Fitting a nanobody to a head-to-tail adaptor

This site on the head-to-tail adaptor from Eubacteriales poses a mixed chemical problem. Aspartates and arginines lie among aromatic and aliphatic side chains, so a binder must cover greasy surface without stranding a charge away from water.

The target sequence: MAYADYAFYSGTWHGTMPEADFDKWADRASLEIDRVTFDRAADAPDNMSKRLQLCCCALADQLEAWAALDAKTQAGAVASENVDGYSVSWRDGGTPAAMRADRQSVLSGICSDYLTYPENLMYTGVWRP

The starting binder, a 120-residue nanobody: EVQLVESGGGVVQPGGSLRLSCAASGFTVSSRNMTWYRQAAGIERELIAAIYPSGSTQYVDSVKGRFTISRDNSENTMYLQMNSLRAEDTGLYYCATRSPSYPMKSKKYWGQGTLVTVSS

Here is the predicted structure of the unmutated complex.
């Protein structure tokens, strides 16, 4: 189960994925929400419910877009590979580790757009007394 | 039935180290988000570290670089390695997890806590 269901995705977010695809990416989006909120999103105040739904939809669309890009890259960009790592360096984004870091930063930015106001669910700083 | 049991607390001098354990039963530690909380006297419990099914870890700023969360799937146990301990780290330490149900309605499970005292 995810922070947003397909009725919200298609009806409010106006998303274009088929339901089966959305269900898959929404589950993965919900894990990302848990990560960036330090596992606090499930306890969020009611005034954050719609922002969690919107964030889930935005993340799901982003994850789907990257999966489509990766499938295209796999099919076309790696036609032949040398023994050393030289052929890997011609891919934009650098090493696989750097690509993952860049994508995590994008996902965190999306979450920041939705989950820092009116309540900041991403706060990890100094504790209030 | 989900149960969590903390151990490893004790008295330690500033700069010292402790390793806390959270033994789990009723679920597999690698299958859920697992968290450590601490509670100083007169203060609400504060979340300090998390480990996710992927193995990714996360820390609040006050413990980052000093504390390390980990797990051992063969022992079904989560750990918190605490180094460079300070007086402000004194408190009752809890592990926690959630049921795998809907995120906004999931039940939260707590251990009993293990006491850490950092004093001269």
């Amino acid at each position: 189960m995810a922070y947003a269901d397909y009725a919200f995705y298609s009806g409010t977010w106006h998303g274009t994925m088929p339901e089966a695809d959305f269900d898959k990416w929404a589950d993965r989006a919900s894990l990302e929400i848990d990560r960036v909120t330090f596992d606090r999103a499930a306890d969020a105040p009611d005034n954050m419910s719609k922002r969690l739904q919107l964030c889930c939809c935005a993340l799901a669309d982003q994850l789907e877009a990257w999966a489509a890009l990766d499938a295209k890259t796999q099919a076309g960009a790696v036609a032949s590979e040398n023994v050393d790592g030289y052929s890997v360096s011609w891919r934009d984004g650098g090493t696989p580790a750097a690509m993952r870091a860049d994508r995590q930063s994008v996902l965190s930015g999306i979450c920041s757009d939705y989950l820092t106001y009116p309540e900041n669910l991403m706060y990890t700083g100094v504790w209030r007394p | 039935e989900v149960q969590l049991v903390e151990s490893g607390g004790g008295v330690v001098q500033p700069g010292g180290s402790l390793r806390l354990s959270c033994a789990a039963s009723g679920f597999t530690v690698s299958s859920r988000n697992m968290t450590w909380y601490r509670q100083a006297a007169g203060i609400e419990r504060e979340l300090i570290a998390a480990i996710y099914p992927s193995g990714s870890t996360q820390y609040v700023d006050s413990v980052k670089g000093r504390f390390t969360i980990s797990r051992d799937n063969s022992e079904n146990t989560m750990y918190l390695q605490m180094n460079s301990l300070r007086a402000e780290d004194t408190g009752l330490y809890y592990c926690a997890t959630r049921s795998p149900s809907y995120p906004m309605k999931s039940k939260k499970y707590w251990g009993q806590g293990t006491l850490v005292t950092v004093s001269s």

All structures and outcomes here come from a structural model, so they are plausible predictions that have not been checked by measurement. Residues are numbered sequentially along each chain, without an antibody numbering scheme. Each variant is made from, and compared with, the best design so far, called the parent. Mutations are always in the binder, whose three variable loops are CDR1, CDR2 and CDR3.

1. What does Y102->K do in CDR3? The predicted effect is positive, and this variant becomes the parent. Tyrosine rests against the target's M1, which lysine only grazes. Further along the loop, the binder's K105 gains a backbone-to-backbone hydrogen bond with target A42 and a salt bridge with target D46, so the benefit may come from how the loop settles.

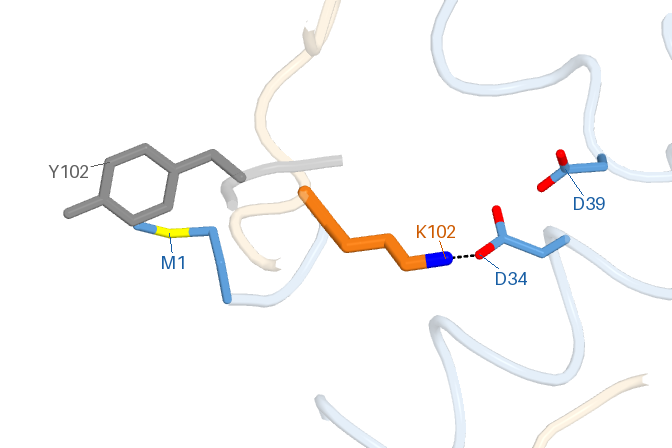
Y102->K, with the old side chain in gray, the new one in orange and target residues M1, D34 and D39 in blue. Each close-up shows one of several predicted models, with close polar atoms joined by dashes; the discussion ignores those that don't recur across predictions.

2. How do N33->R in CDR1 and S106->F in CDR3 fare together? The variant ranks far worse, with no reliable placement on the target. In the parent, N33 hydrogen-bonds to target D34 and D39, while S106 only brushes target A42. Arginine suits those aspartates in charge but may be too long, although the phenylalanine could also be responsible.

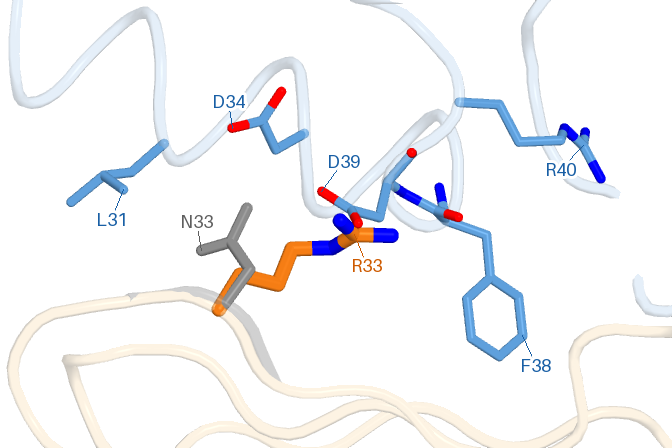
N33->R, laid onto the parent's pose, near target D34, F38 and D39.

3. What follows from Y59->S in CDR2 with S101->N in CDR3? Computed binding goes down sharply, and the binder's position becomes uncertain. Y59 has only glancing contact with target F38, as does S101 with target M1, so the contacts do not explain the loss.

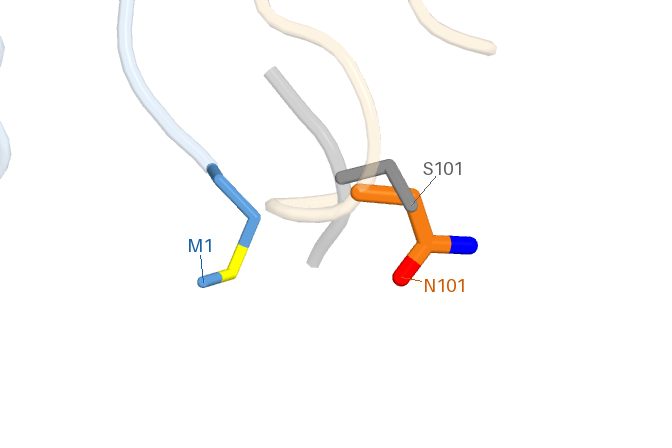
S101->N beside the target's M1.

4. What happens with Q58->D in CDR2? The modelled interface deteriorates severely, leaving no dependable docking. Glutamine hydrogen-bonds to the backbone of target R35 and lies against target F38. Aspartate is shorter, normally cannot donate a side-chain hydrogen bond, and would bring a charge near the aromatic ring.

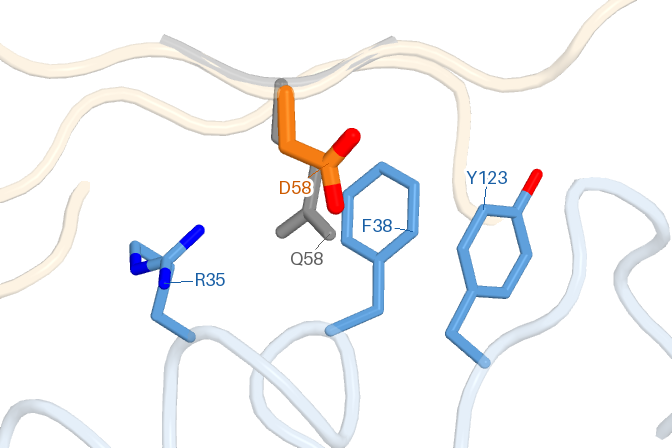
Q58->D, overlaid on the parent's pose, with target R35, F38 and Y123.

5. How does Q58->N compare with the parent? It also ranks far worse and has no convincing fit. Asparagine keeps the amide but is one carbon shorter, which suggests that reaching the target's R35 backbone and F38 takes glutamine's length.

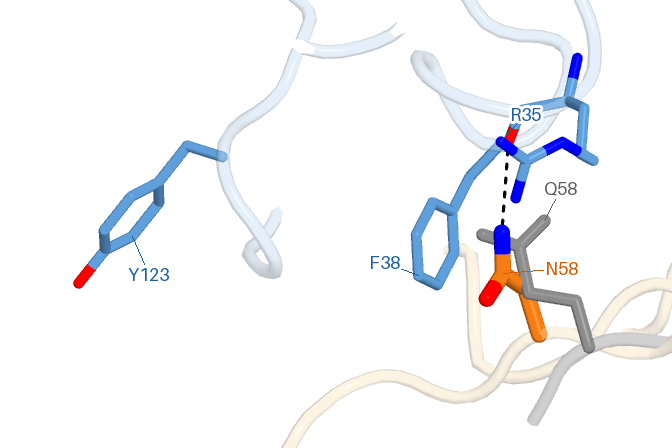
Q58->N near the target's R35, F38 and Y123.

6. What comes of pairing A50->M in CDR2 with R98->K in CDR3? The pair is predicted to diminish binding greatly, and the complex is poorly defined. A50 sits against target F38. R98 forms salt bridges with target D39 and D43, hydrogen-bonds to the D39 backbone and leans on A42. Methionine may crowd the ring, and lysine lacks arginine's broad, forked tip, but their effects cannot be separated here.

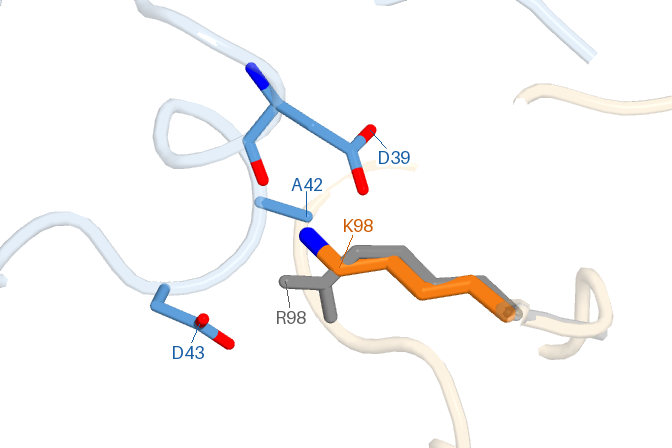
R98->K, placed on the parent's pose, with target D39, A42 and D43.

7. What does Y59->L do on its own? The predicted effect is strongly negative, with no trustworthy binding position. Tyrosine's faint contact with target F38 hardly accounts for this. It may instead support the binder's own fold around CDR2.

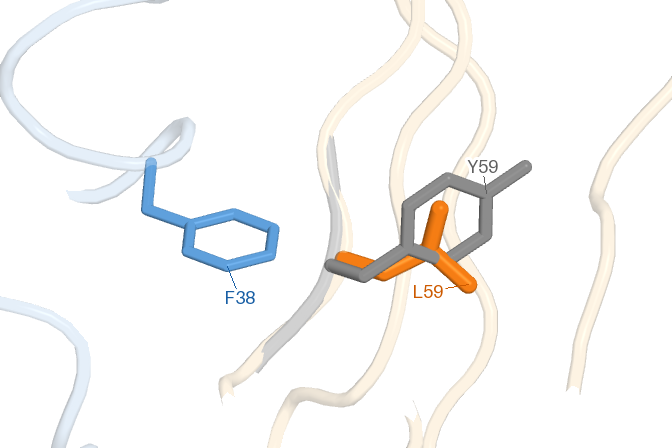
Y59->L, superimposed on the parent's pose, beside target F38.

8. Where does Q58->I rank? It falls far below the parent, and its docking is unresolved. Isoleucine could in principle lie against target F38, but its branched hydrocarbon side chain cannot replace the hydrogen bond to the target's R35 backbone.

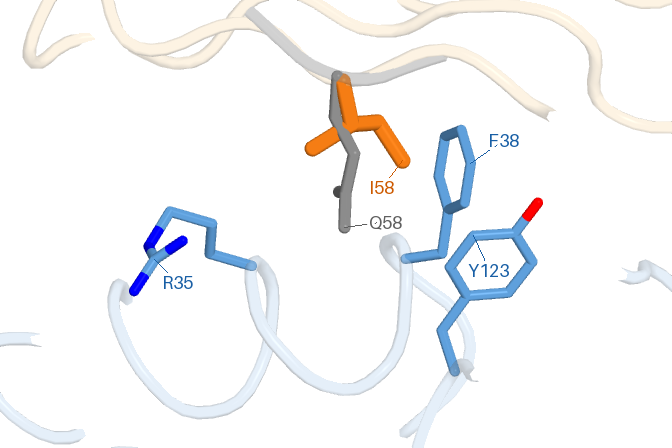
Q58->I, laid onto the parent's pose, with target R35, F38 and Y123.

9. What is the effect of A50->W? Computed binding drops steeply, and no credible arrangement emerges. Alanine's lone methyl group already meets target F38, so there is probably no room for tryptophan's double ring.

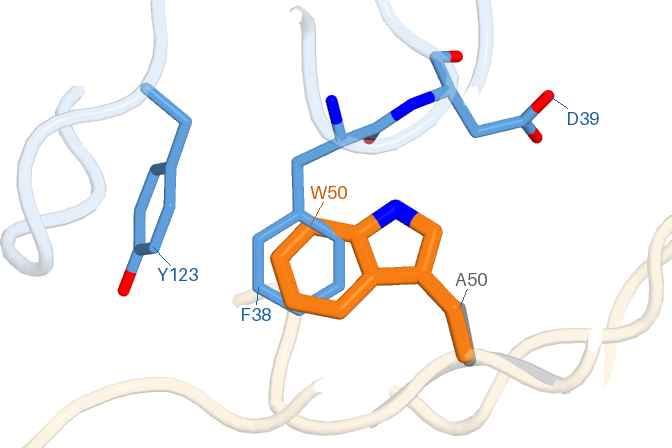
A50->W, overlaid on the parent's pose, near target F38, D39 and Y123.

10. How does S56->P in CDR2 fare? It ranks about the same, so the parent is kept. Serine only skims target R35, and proline makes no lasting contact with the target. Little appears to depend on that light touch.

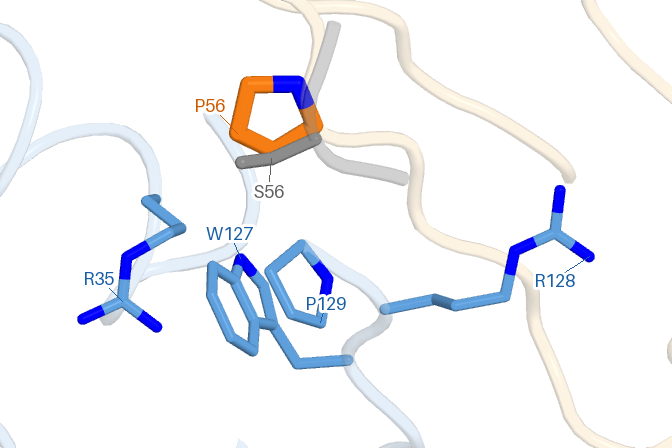
S56->P with target R35, W127, R128 and P129.

11. What does Y52->R do in CDR2? It is predicted to diminish binding severely, and the binder cannot be placed with confidence. Tyrosine lies against target D34 and R35. Arginine might pair with the aspartate, but it gives up the aromatic ring and could be repelled by R35.

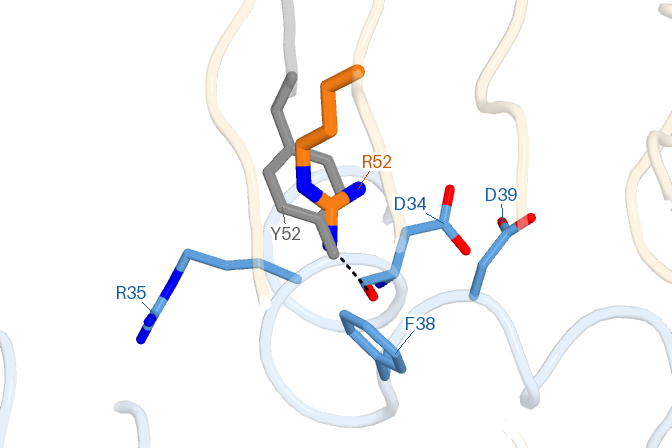
Y52->R near the target's D34, R35, F38 and D39.

12. What results from T35->R in CDR1 together with K102->V in CDR3? The modelled interface deteriorates greatly, with no clear geometry left. The binder's T35 sits against target D39, while K102 scarcely reaches target M1. Arginine may be too bulky despite its complementary charge, though the valine may share the blame.

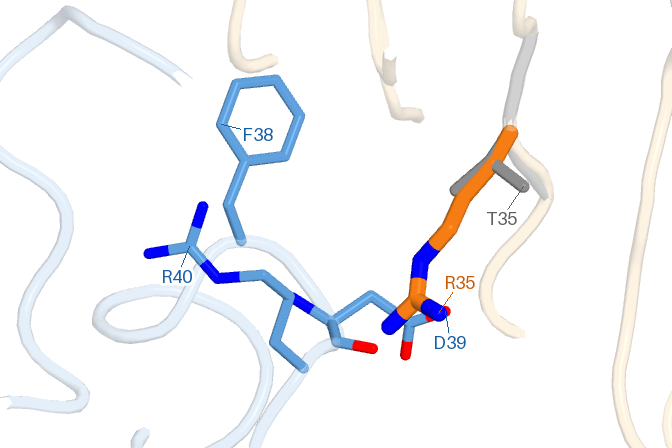
T35->R, placed on the parent's pose, with target F38, D39 and R40.

13. What happens with S54->L in CDR2? The modelled interface improves, and L54 joins K102 in the new parent. Serine has no consistent partner on the target, whereas leucine meets L31 on a target helix, plausibly shielding that greasy side chain from water. The binder's Q58 also comes to rest against target R35, and its K105 gains a hydrogen bond to the backbone of target A44.

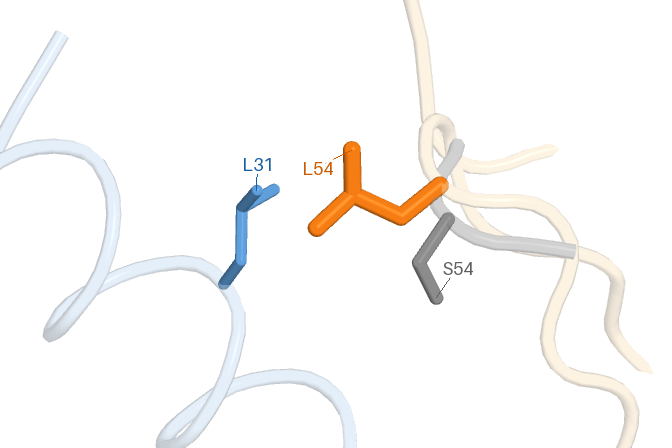
S54->L beside the target's L31.

14. How do Q58->Y and S101->L fare together? Their predicted effect is strongly negative, and the binding position is left in doubt. Q58 hydrogen-bonds to the target's R35 backbone and lies against R35 and F38, while S101 hardly meets target M1. The single mutations at position 58 make the loss of glutamine the likelier cause, without clearing the leucine.

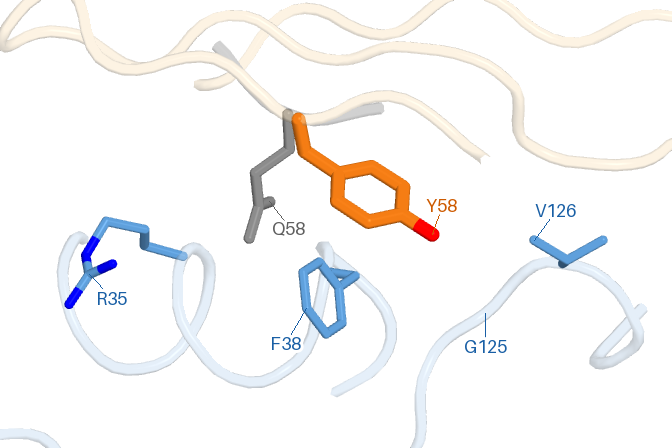
Q58->Y with target R35, F38, G125 and V126.

15. What comes of K102->Y with P103->A in CDR3? Computed binding goes up, and both mutations are carried forward. Where lysine only grazes target M1, tyrosine now nestles against the target's M1, A2, Y3, S30, L31 and D34. Proline presses on target M1, A2 and Y3, whereas alanine lightly touches M1, Y3 and A42. The binder's Y52 gains contact with target L31, but Y52 and K105 lose their hydrogen bonds to the backbones of target D39 and A44, respectively, and binder M104 leaves target Y3. In the starting design, Y102 rests only on M1. Removing proline may let the ring settle more deeply, although no variant isolates this, and L54 is now present too.

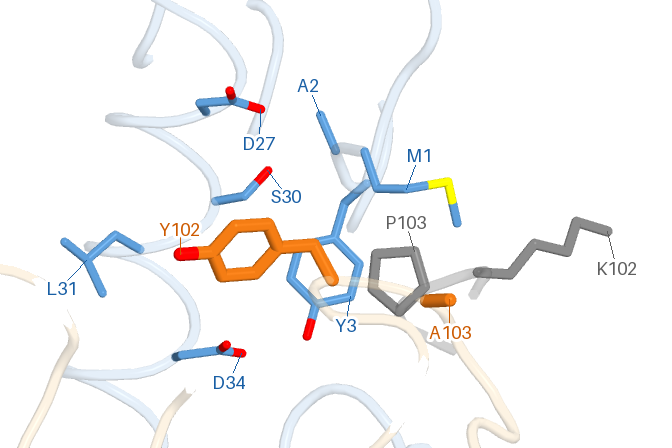
K102->Y and P103->A, with the old binder laid onto the new pose, near target M1, A2, Y3, S30, L31 and D34.

16. What does Y102->V do in this parent? The variant ranks far worse, so tyrosine stays. Its broad contact with the target's N-terminus and nearby helix shrinks to a brush with M1, suggesting that valine is too small to span them. Binder Y52 gains a hydrogen bond to the backbone of target D34 but leaves L31. Binder R98 loses its hydrogen bond to the target's D39 backbone, and binder M104 parts from target A44.

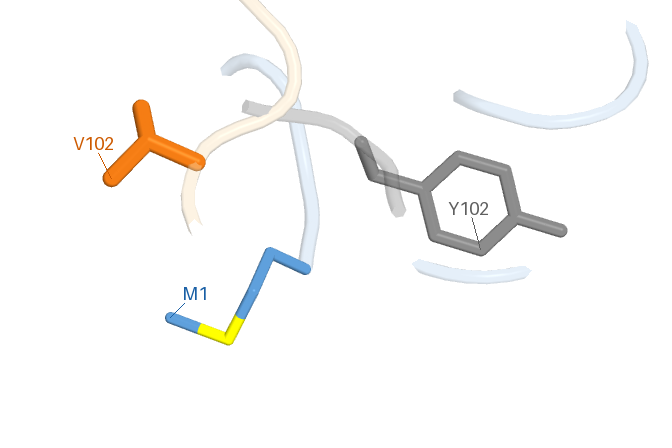
Y102->V, with the old binder laid onto the new pose, beside target M1.

The best design overall is variant 15, which ranks far better than the start and has a confidently predicted interface. Because position 102 returns to tyrosine, it differs from the start only by S54->L and P103->A.

Its sequence: EVQLVESGGGVVQPGGSLRLSCAASGFTVSSRNMTWYRQAAGIERELIAAIYPLGSTQYVDSVKGRFTISRDNSENTMYLQMNSLRAEDTGLYYCATRSPSYAMKSKKYWGQGTLVTVSS

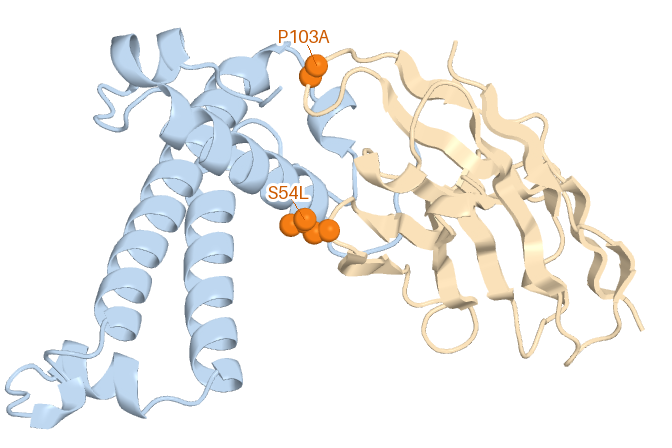
The whole final complex, with the target in pale blue, the binder in pale orange and the changed side chains, L54 and A103, as orange spheres.

What does this target want from a binder? At its acidic residues, the predictions favor well-placed hydrogen-bond donors and positive charges: N33 for target D34 and D39, R98 for target D39 and D43, and K105 for target D46. Around target F38, they favor a small A50, flanked by the nonpolar framework residues L47 and V60, and a glutamine at 58, whose amide reaches the target's R35 backbone.

The predictions also favor nonpolar cover for target L31, supplied by Y52, P53 and L54. In CDR3, they favor an aromatic Y102, with alanine beside it, spanning the target's N-terminus and helix, while M104 lies against target A44, S49 and L52.

The mutations to avoid, by these predictions, are a shorter or nonpolar side chain at binder position 58, great bulk at 50, arginine at 52, valine at 102 and leucine in place of Y59. Arginine at 33 or 35 is also suspect, though each appears only alongside another mutation. An opposite charge nearby seems not to be enough unless the side chain also fits.